# Pairing with an exposed strand on a CarD-like domain

How does a small helical protein take hold of a surface that mixes exposed backbone, greasy side chains and charges? Polar groups that give up water need new hydrogen-bond partners, while nonpolar groups need a close fit. This is the problem posed by our target, the CarD-like/TRCF RNAP-interacting domain-containing protein from an unclassified Clostridium.

The target sequence, possibly a single domain of that protein: MNIVNENVNHSVFGTGTIIELKDNKISVQFQESFGTKVFLYPDAFESFLKVSNPIVEQEILQELKVKQQREEVLKEKQRKEQELREKMEKLNPPKKKRVKRT

The starting minibinder, 91 residues long: GRESLKEVAKKAMAGDLKALRAAVRVVREERRKLEKAKREGKEIVEGQVLSYFLPILEKYGGPKPNITLEELLDKLEAVVKKLEKKIEKNQ

Modelled complex:
Amino acid sequence: MNIVNENVNHSVFGTGTIIELKDNKISVQFQESFGTKVFLYPDAFESFLKVSNPIVEQEILQELKVKQQREEVLKEKQRKEQELREKMEKLNPPKKKRVKRT
Amino acid sequence: GRESLKEVAKKAMAGDLKALRAAVRVVREERRKLEKAKREGKEIVEGQVLSYFLPILEKYGGPKPNITLEELLDKLEAVVKKLEKKIEKNQ
């Protein structure tokens, strides 16, 4: 999805225009003396950027939701791995190796 | 290892002094990256850093506005020093 030239509003810097989207970064040119600032895409649209075009905004928010869902799945996986590691450490100290045949 | 910007900002907004110190370190590092790798900086995310940490200044009575990473750093350091001074007096 190409959002270059879309108008955005920032809660602090006001109105700006997207001038570049590359990798996970977006460059926004703001009015007045604020200049061009770089944000994470799509993360910035969670709280402090909004696109004026509602169709484009919806698409960005969908990308954001998908990213957040993936991050929650990853966090839960990491938490379960940490719990398992702690349980294994108590039951089977690191220098012992358990052999199991299946 | 660095915590994510979002996590540091969330804890700092809750008033955690350790998180506020971490925010200072993050802003200082991003400012340094900007100075050295400005046009090439893959990890330069000035807008994102400003966006996460400006609300912290508002909580402590800071100004709103047209702020750079350098100004953000100076003001956050002042907030940390002020809080550290209060802790020392209360012992």

Every structure and every effect on binding here is a computed prediction, with nothing measured. Each variant is compared with the parent sequence, meaning the best design so far, and substitutions are always in the binder.

## The loop and helix along the target strand

What happens with E43→D/I44→R/E46→L, where a binder loop leads into helix 3?

Result: The predicted effect is strongly negative. The original residues only graze target K25, K37 and V38, yet the variant has no reliable bound arrangement. Arginine near target K25 may be repelled, but the combination hides which substitution matters.

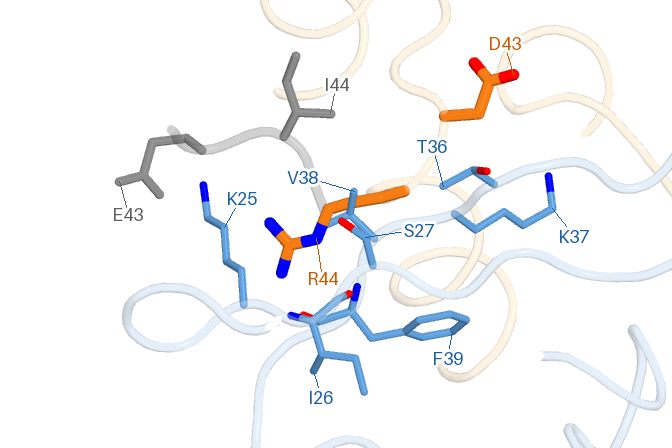
E43→D/I44→R on the parent pose near target K25, K37 and V38, with old side chains gray, new ones orange and target residues blue. Only one of the repeated predictions is pictured each time, with dashes for its possible hydrogen bonds; the description keeps to bonds found in a majority of the models.

How does V45→D/S51→H/P65→M fare?

Result: It is predicted to be highly deleterious. In the parent sequence, V45 rests against target K25 and L40, S51 hydrogen-bonds to target H10, and P65 makes only light contact. The variant cannot be placed with confidence, perhaps because aspartate brings charge into a packed spot or histidine needs more room than serine.

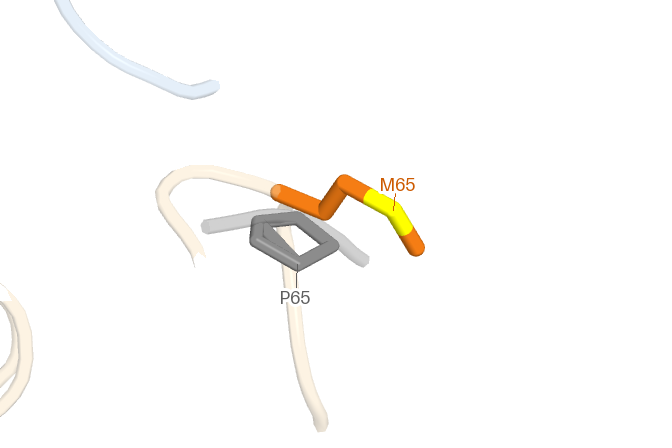
P65→M on the parent pose, with no target residue close enough to draw.

What should we expect from K42→D/Q48→V/N66→I?

Result: A large negative effect is predicted, with no convincing complex. Binder Q48 hydrogen-bonds to the backbone of target V38 and L40, binder N66 bonds to target S33, and binder K42 is peripheral. Valine and isoleucine side chains cannot form hydrogen bonds, which may contribute.

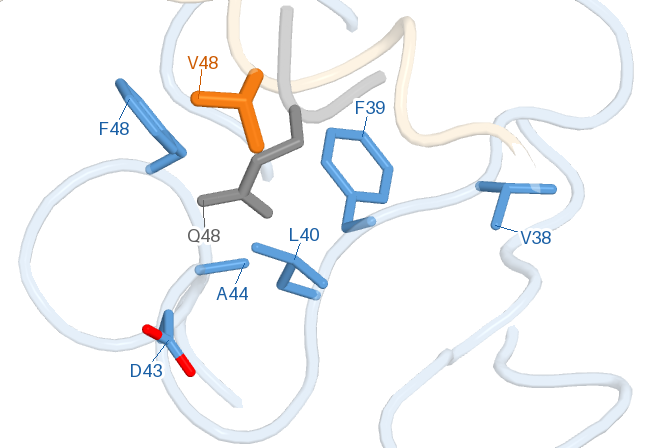
Q48→V beside target V38, L40 and F48.

What does S51→F do on its own?

Result: This substitution is predicted to be severely deleterious. Binder S51 bonds to target H10 while lying against target F48, and with phenylalanine no dependable binding mode remains. Aromatic neighbors might seem to invite a ring, but the site probably needs something small and polar, consistent with the earlier histidine variant.

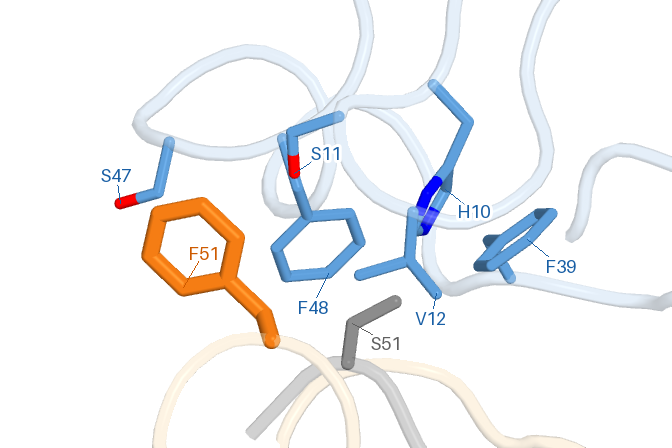
S51→F beside target H10, F39 and F48.

And what does I44→Y do on its own?

Result: The predicted effect is strongly positive, and Y44 enters the parent sequence. Isoleucine brushes target K25 and V38, and tyrosine brushes only V38, so direct contact does not explain the gain. Next door, binder V45 gains packing against target V38 and F39, although binder L50 leaves target K37. Tyrosine may help the loop sit better.

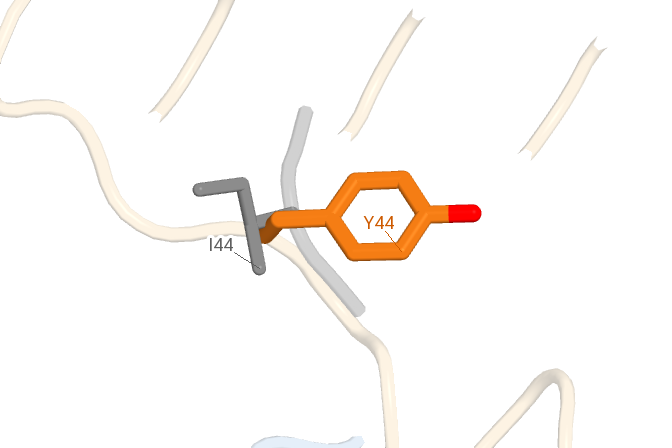
I44→Y, with no target residue close enough to draw.

## Helix 3 and the target's aromatic loops

Where does K6→Y/L54→F/P65→F take us?

Result: The combination is predicted to be strongly deleterious. In the parent sequence, K6 forms a salt bridge with target E46, L54 meets target F13, and P65 lies against target V12 and F34. No trustworthy complex emerges afterward. Either the lost charge or the added bulk could be responsible.

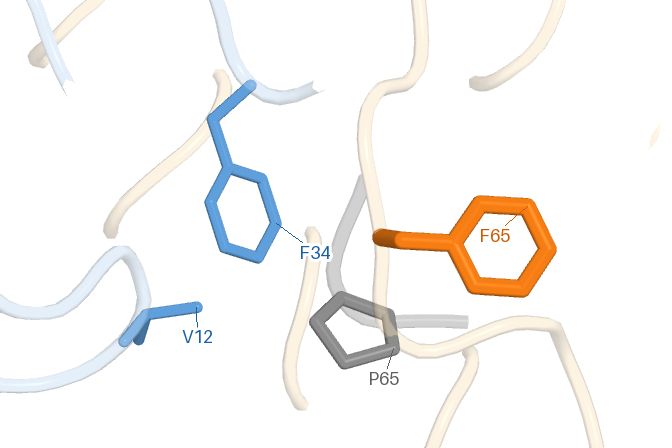
P65→F beside target V12 and F34.

What about E46→I/L54→F/I67→V?

Result: This variant is predicted to be beneficial and becomes the parent sequence. Where binder E46 only skims target V38, I46 makes a backbone hydrogen bond with it and leans on target K37. Binder position 54 shifts from target F13 to V12, and position 67 gives up a faint contact with target K37. Credit cannot be divided, but F54 is evidently acceptable here, which points suspicion in the previous variant toward K6→Y or P65→F.

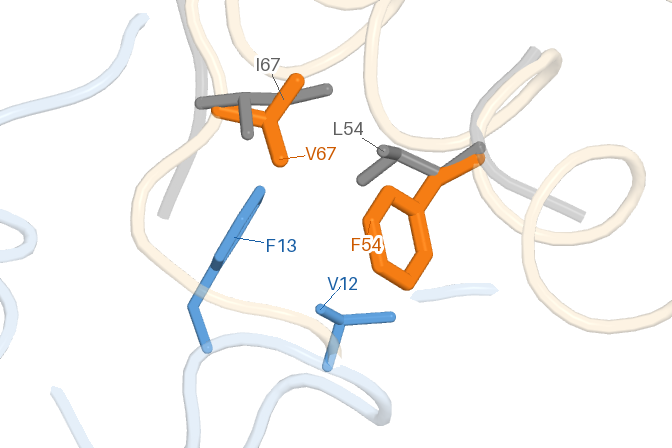
L54→F/I67→V, with target V12 and F13.

## The center of the interface and its flanks

How does the interface respond to V45→I/G47→Q/Q48→W?

Result: The predicted effect is negative and large. Binder G47 and Q48 pair with the backbone of target V38, while binder V45 covers target K25, V38 and L40. The variant finds no clear placement. Backbone pairing demands a close approach, which larger side chains plausibly obstruct.

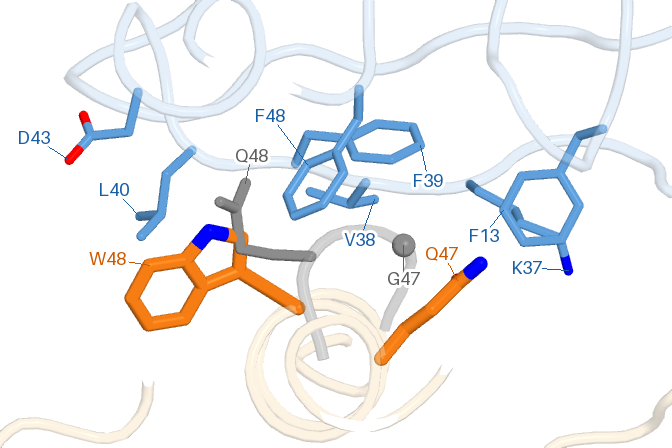
G47→Q/Q48→W on the parent pose, near target V38, F39, L40 and F48.

What follows from L50→M/K64→Q/N66→F?

Result: Together they are predicted to be highly deleterious, leaving the bound geometry uncertain. Beforehand, binder L50 contacts target F13, binder N66 contacts target F34, and binder K64 scarcely reaches target V12. Those contacts do not single out a cause.

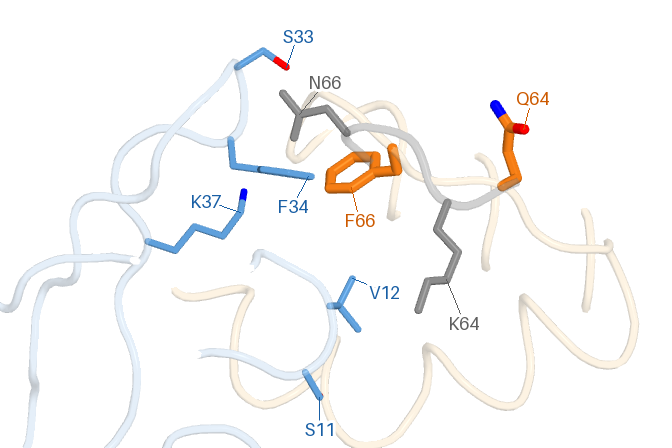
K64→Q/N66→F on the parent pose, near target V12, S33 and F34.

How would you rank G47→I/Q48→L/Y52→S?

Result: Its predicted effect is sharply negative, and no credible pose is found. Besides altering the residues that pair with target V38, it removes the binder ring that rests on target F48. Crowding at binder position 47, lost polarity at 48 and lost packing at 52 are all possible reasons.

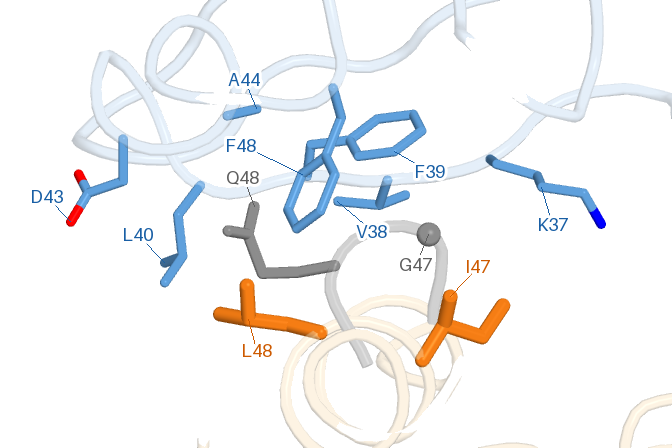
G47→I/Q48→L on the parent pose, near target V38, L40, A44 and F48.

What comes of L17→P/A23→V/Q48→D?

Result: The variant is predicted to be strongly deleterious and has no settled position on the target. Binder L17 and A23 make no lasting target contact, but proline could break helix 2. Aspartate, shorter than glutamine and charged, may also be unable to reproduce the contacts of binder Q48 with target L40 and A44.

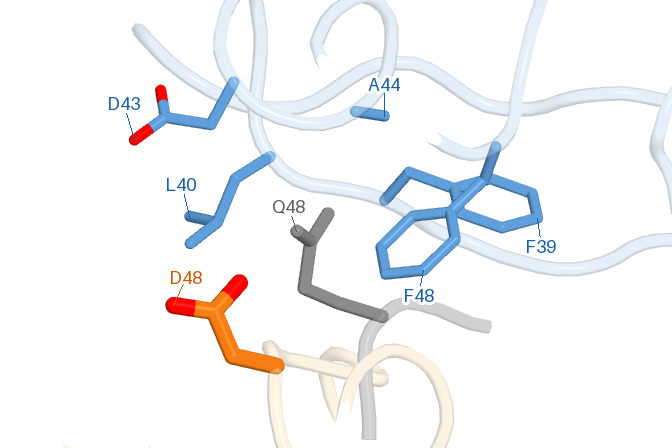
Q48→D on the parent pose, near target L40, D43 and A44.

What is the effect of K6→R/I46→D/K64→L?

Result: The prediction is strongly negative. Binder R6 keeps the salt bridge to target E46, and position 64 trades a glancing contact with target V12 for one with F34. Binder D46 bonds to the backbone of target V38 but gives up packing on target K37, which binder L50 picks up. Meanwhile, binder Q48 loses its hydrogen bonds to target V38 and L40. Aspartate may be competing for the same strand edge, though it is not tested alone.

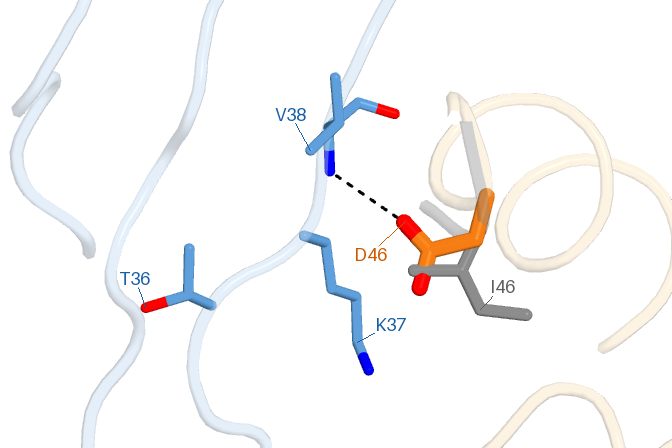
I46→D beside target T36, K37 and V38.

## The strand face and the start of helix 3

What do you expect of E43→L/V45→P/I46→E?

Result: The predicted effect is positive, and all three substitutions pass into the parent sequence. Binder E43 has a backbone hydrogen bond to target K25 but sits near the like-charged target E20, whereas L43 packs against target K25 and V38. Binder P45 keeps valine's contacts and adds target F39. The restored binder E46 retains the backbone bond while losing packing on target K37. Elsewhere, binder F54 reaches target H10, and the backbone of binder V67 bonds to target K37. Relief of repulsion and a stiffer loop may both help.

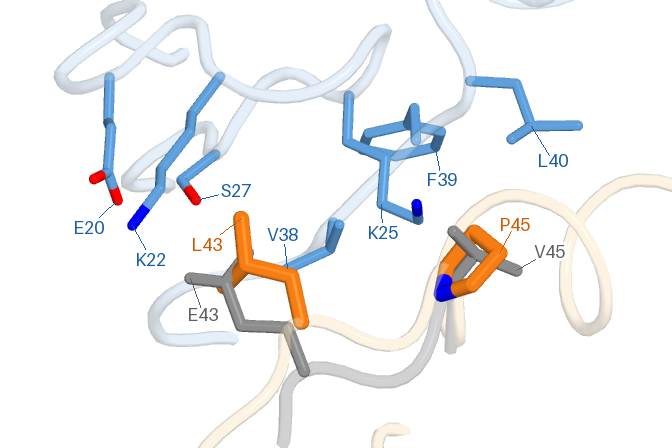
E43→L/V45→P beside target E20, K25, V38, F39 and L40.

What happens with binder E46→R alone?

Result: It is predicted to be severely deleterious. The glutamate bonds to target V38 through its backbone, as arginine could in principle, yet the complex becomes uncertain. Since isoleucine is accommodated here, negative charge seems unnecessary. More likely, a long cation is unwelcome near target K37.

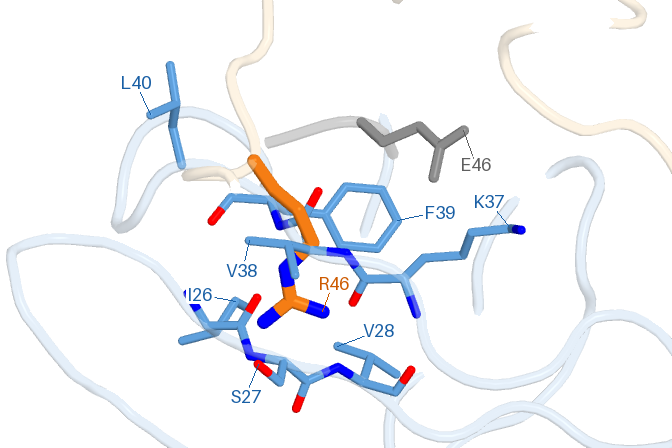
E46→R on the parent pose, near target S27, K37 and V38.

How does Q48→I/S51→F/F54→V compare?

Result: A strongly negative effect is predicted, without a well-defined complex. Binder Q48 loses its amide, and the F54 ring that spans target H10, V12 and F13 is removed. S51→F, already damaging alone in an earlier parent sequence, could be explanation enough.

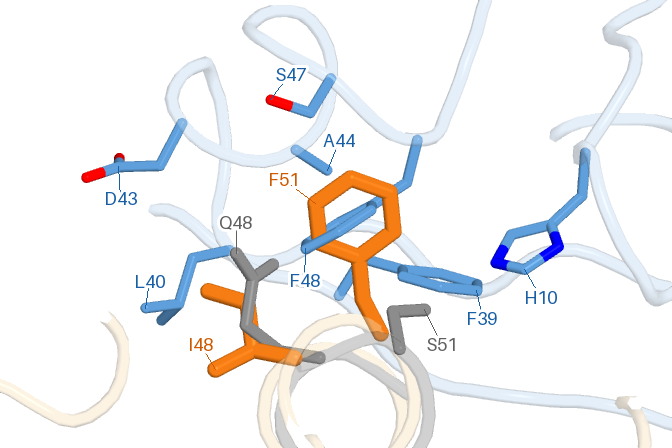
Q48→I/S51→F on the parent pose, near target H10, L40 and F48.

Where does Q48→E/L50→A/Y52→K land?

Result: This set is predicted to be highly deleterious, with no secure placement. Binder Q48 and Y52 both lie against target F48, so charges there probably carry a cost for shedding water. Alanine also shortens the side chain that meets target K37.

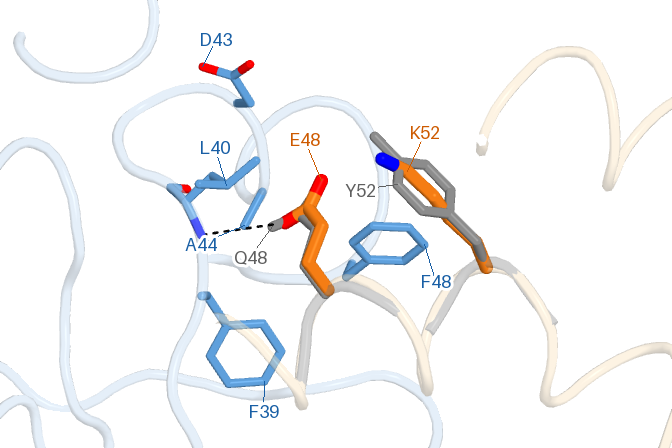
Q48→E/Y52→K beside target L40, D43 and F48.

And how does P45→S/Q48→V/L50→K fare?

Result: The predicted effect is heavily negative, and the binding mode is unresolved. Serine offers target V38, F39 and L40 less nonpolar surface than proline, valine lacks glutamine's reach and amide, and lysine replaces a leucine beside target K37. Any of these could contribute.

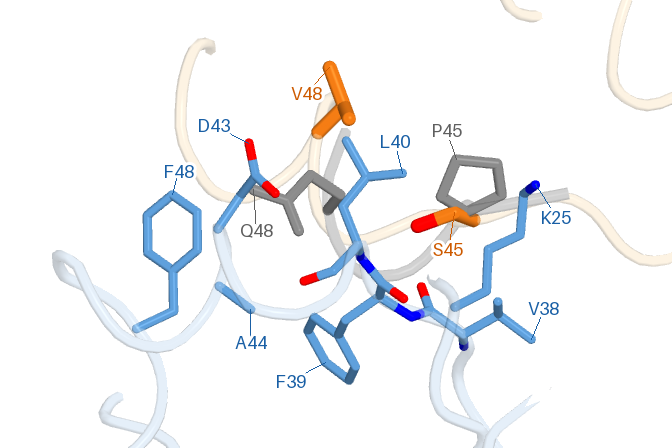
P45→S/Q48→V on the parent pose, near target K25, V38, F39 and L40.

## The whole interface

The best design is the parent sequence established by E43→L/V45→P/I46→E. It differs from the start by E43→L/I44→Y/V45→P/L54→F/I67→V. Their combined predicted effect is strongly positive, and the interface is modelled with confidence.

Its sequence: GRESLKEVAKKAMAGDLKALRAAVRVVREERRKLEKAKREGKLYPEGQVLSYFFPILEKYGGPKPNVTLEELLDKLEAVVKKLEKKIEKNQ

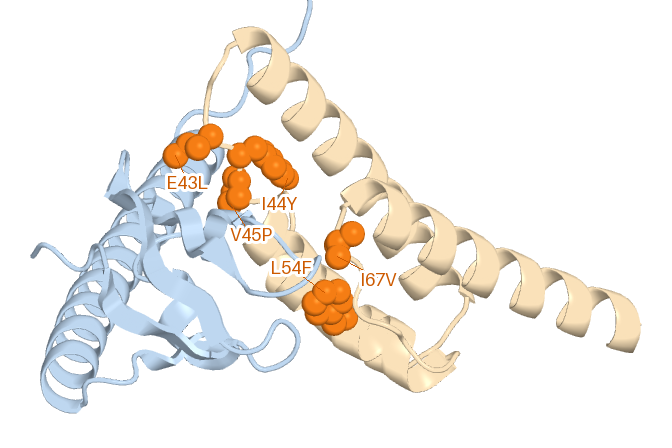
The whole final complex, with the target pale blue, the binder pale orange and side chains that differ from the start as orange spheres.

So what does this target want? The predictions favor a binder whose positions 46 to 48 pair with the backbone of target V38, with glutamate or isoleucine at 46, glycine at 47 and glutamine at 48. They favor a small hydrogen-bonding serine at 51, facing target H10. In the preceding loop they favor tyrosine at 44, the only gain traced to a single substitution, flanked by nonpolar L43 and P45 on the target's strand face.

Around that center, the favored model places binder L50 on target K37, binder Y52 on target F48, and binder F54 across target H10, V12 and F13. Compact binder P65 and V67 meet target F34, and a cation at binder position 6 pairs with target E46.

The clearest things to avoid are phenylalanine at binder position 51 and arginine at 46. Every variant replacing binder G47 or Q48 is also predicted to be strongly deleterious, so keeping both is prudent, although neither is ever changed alone.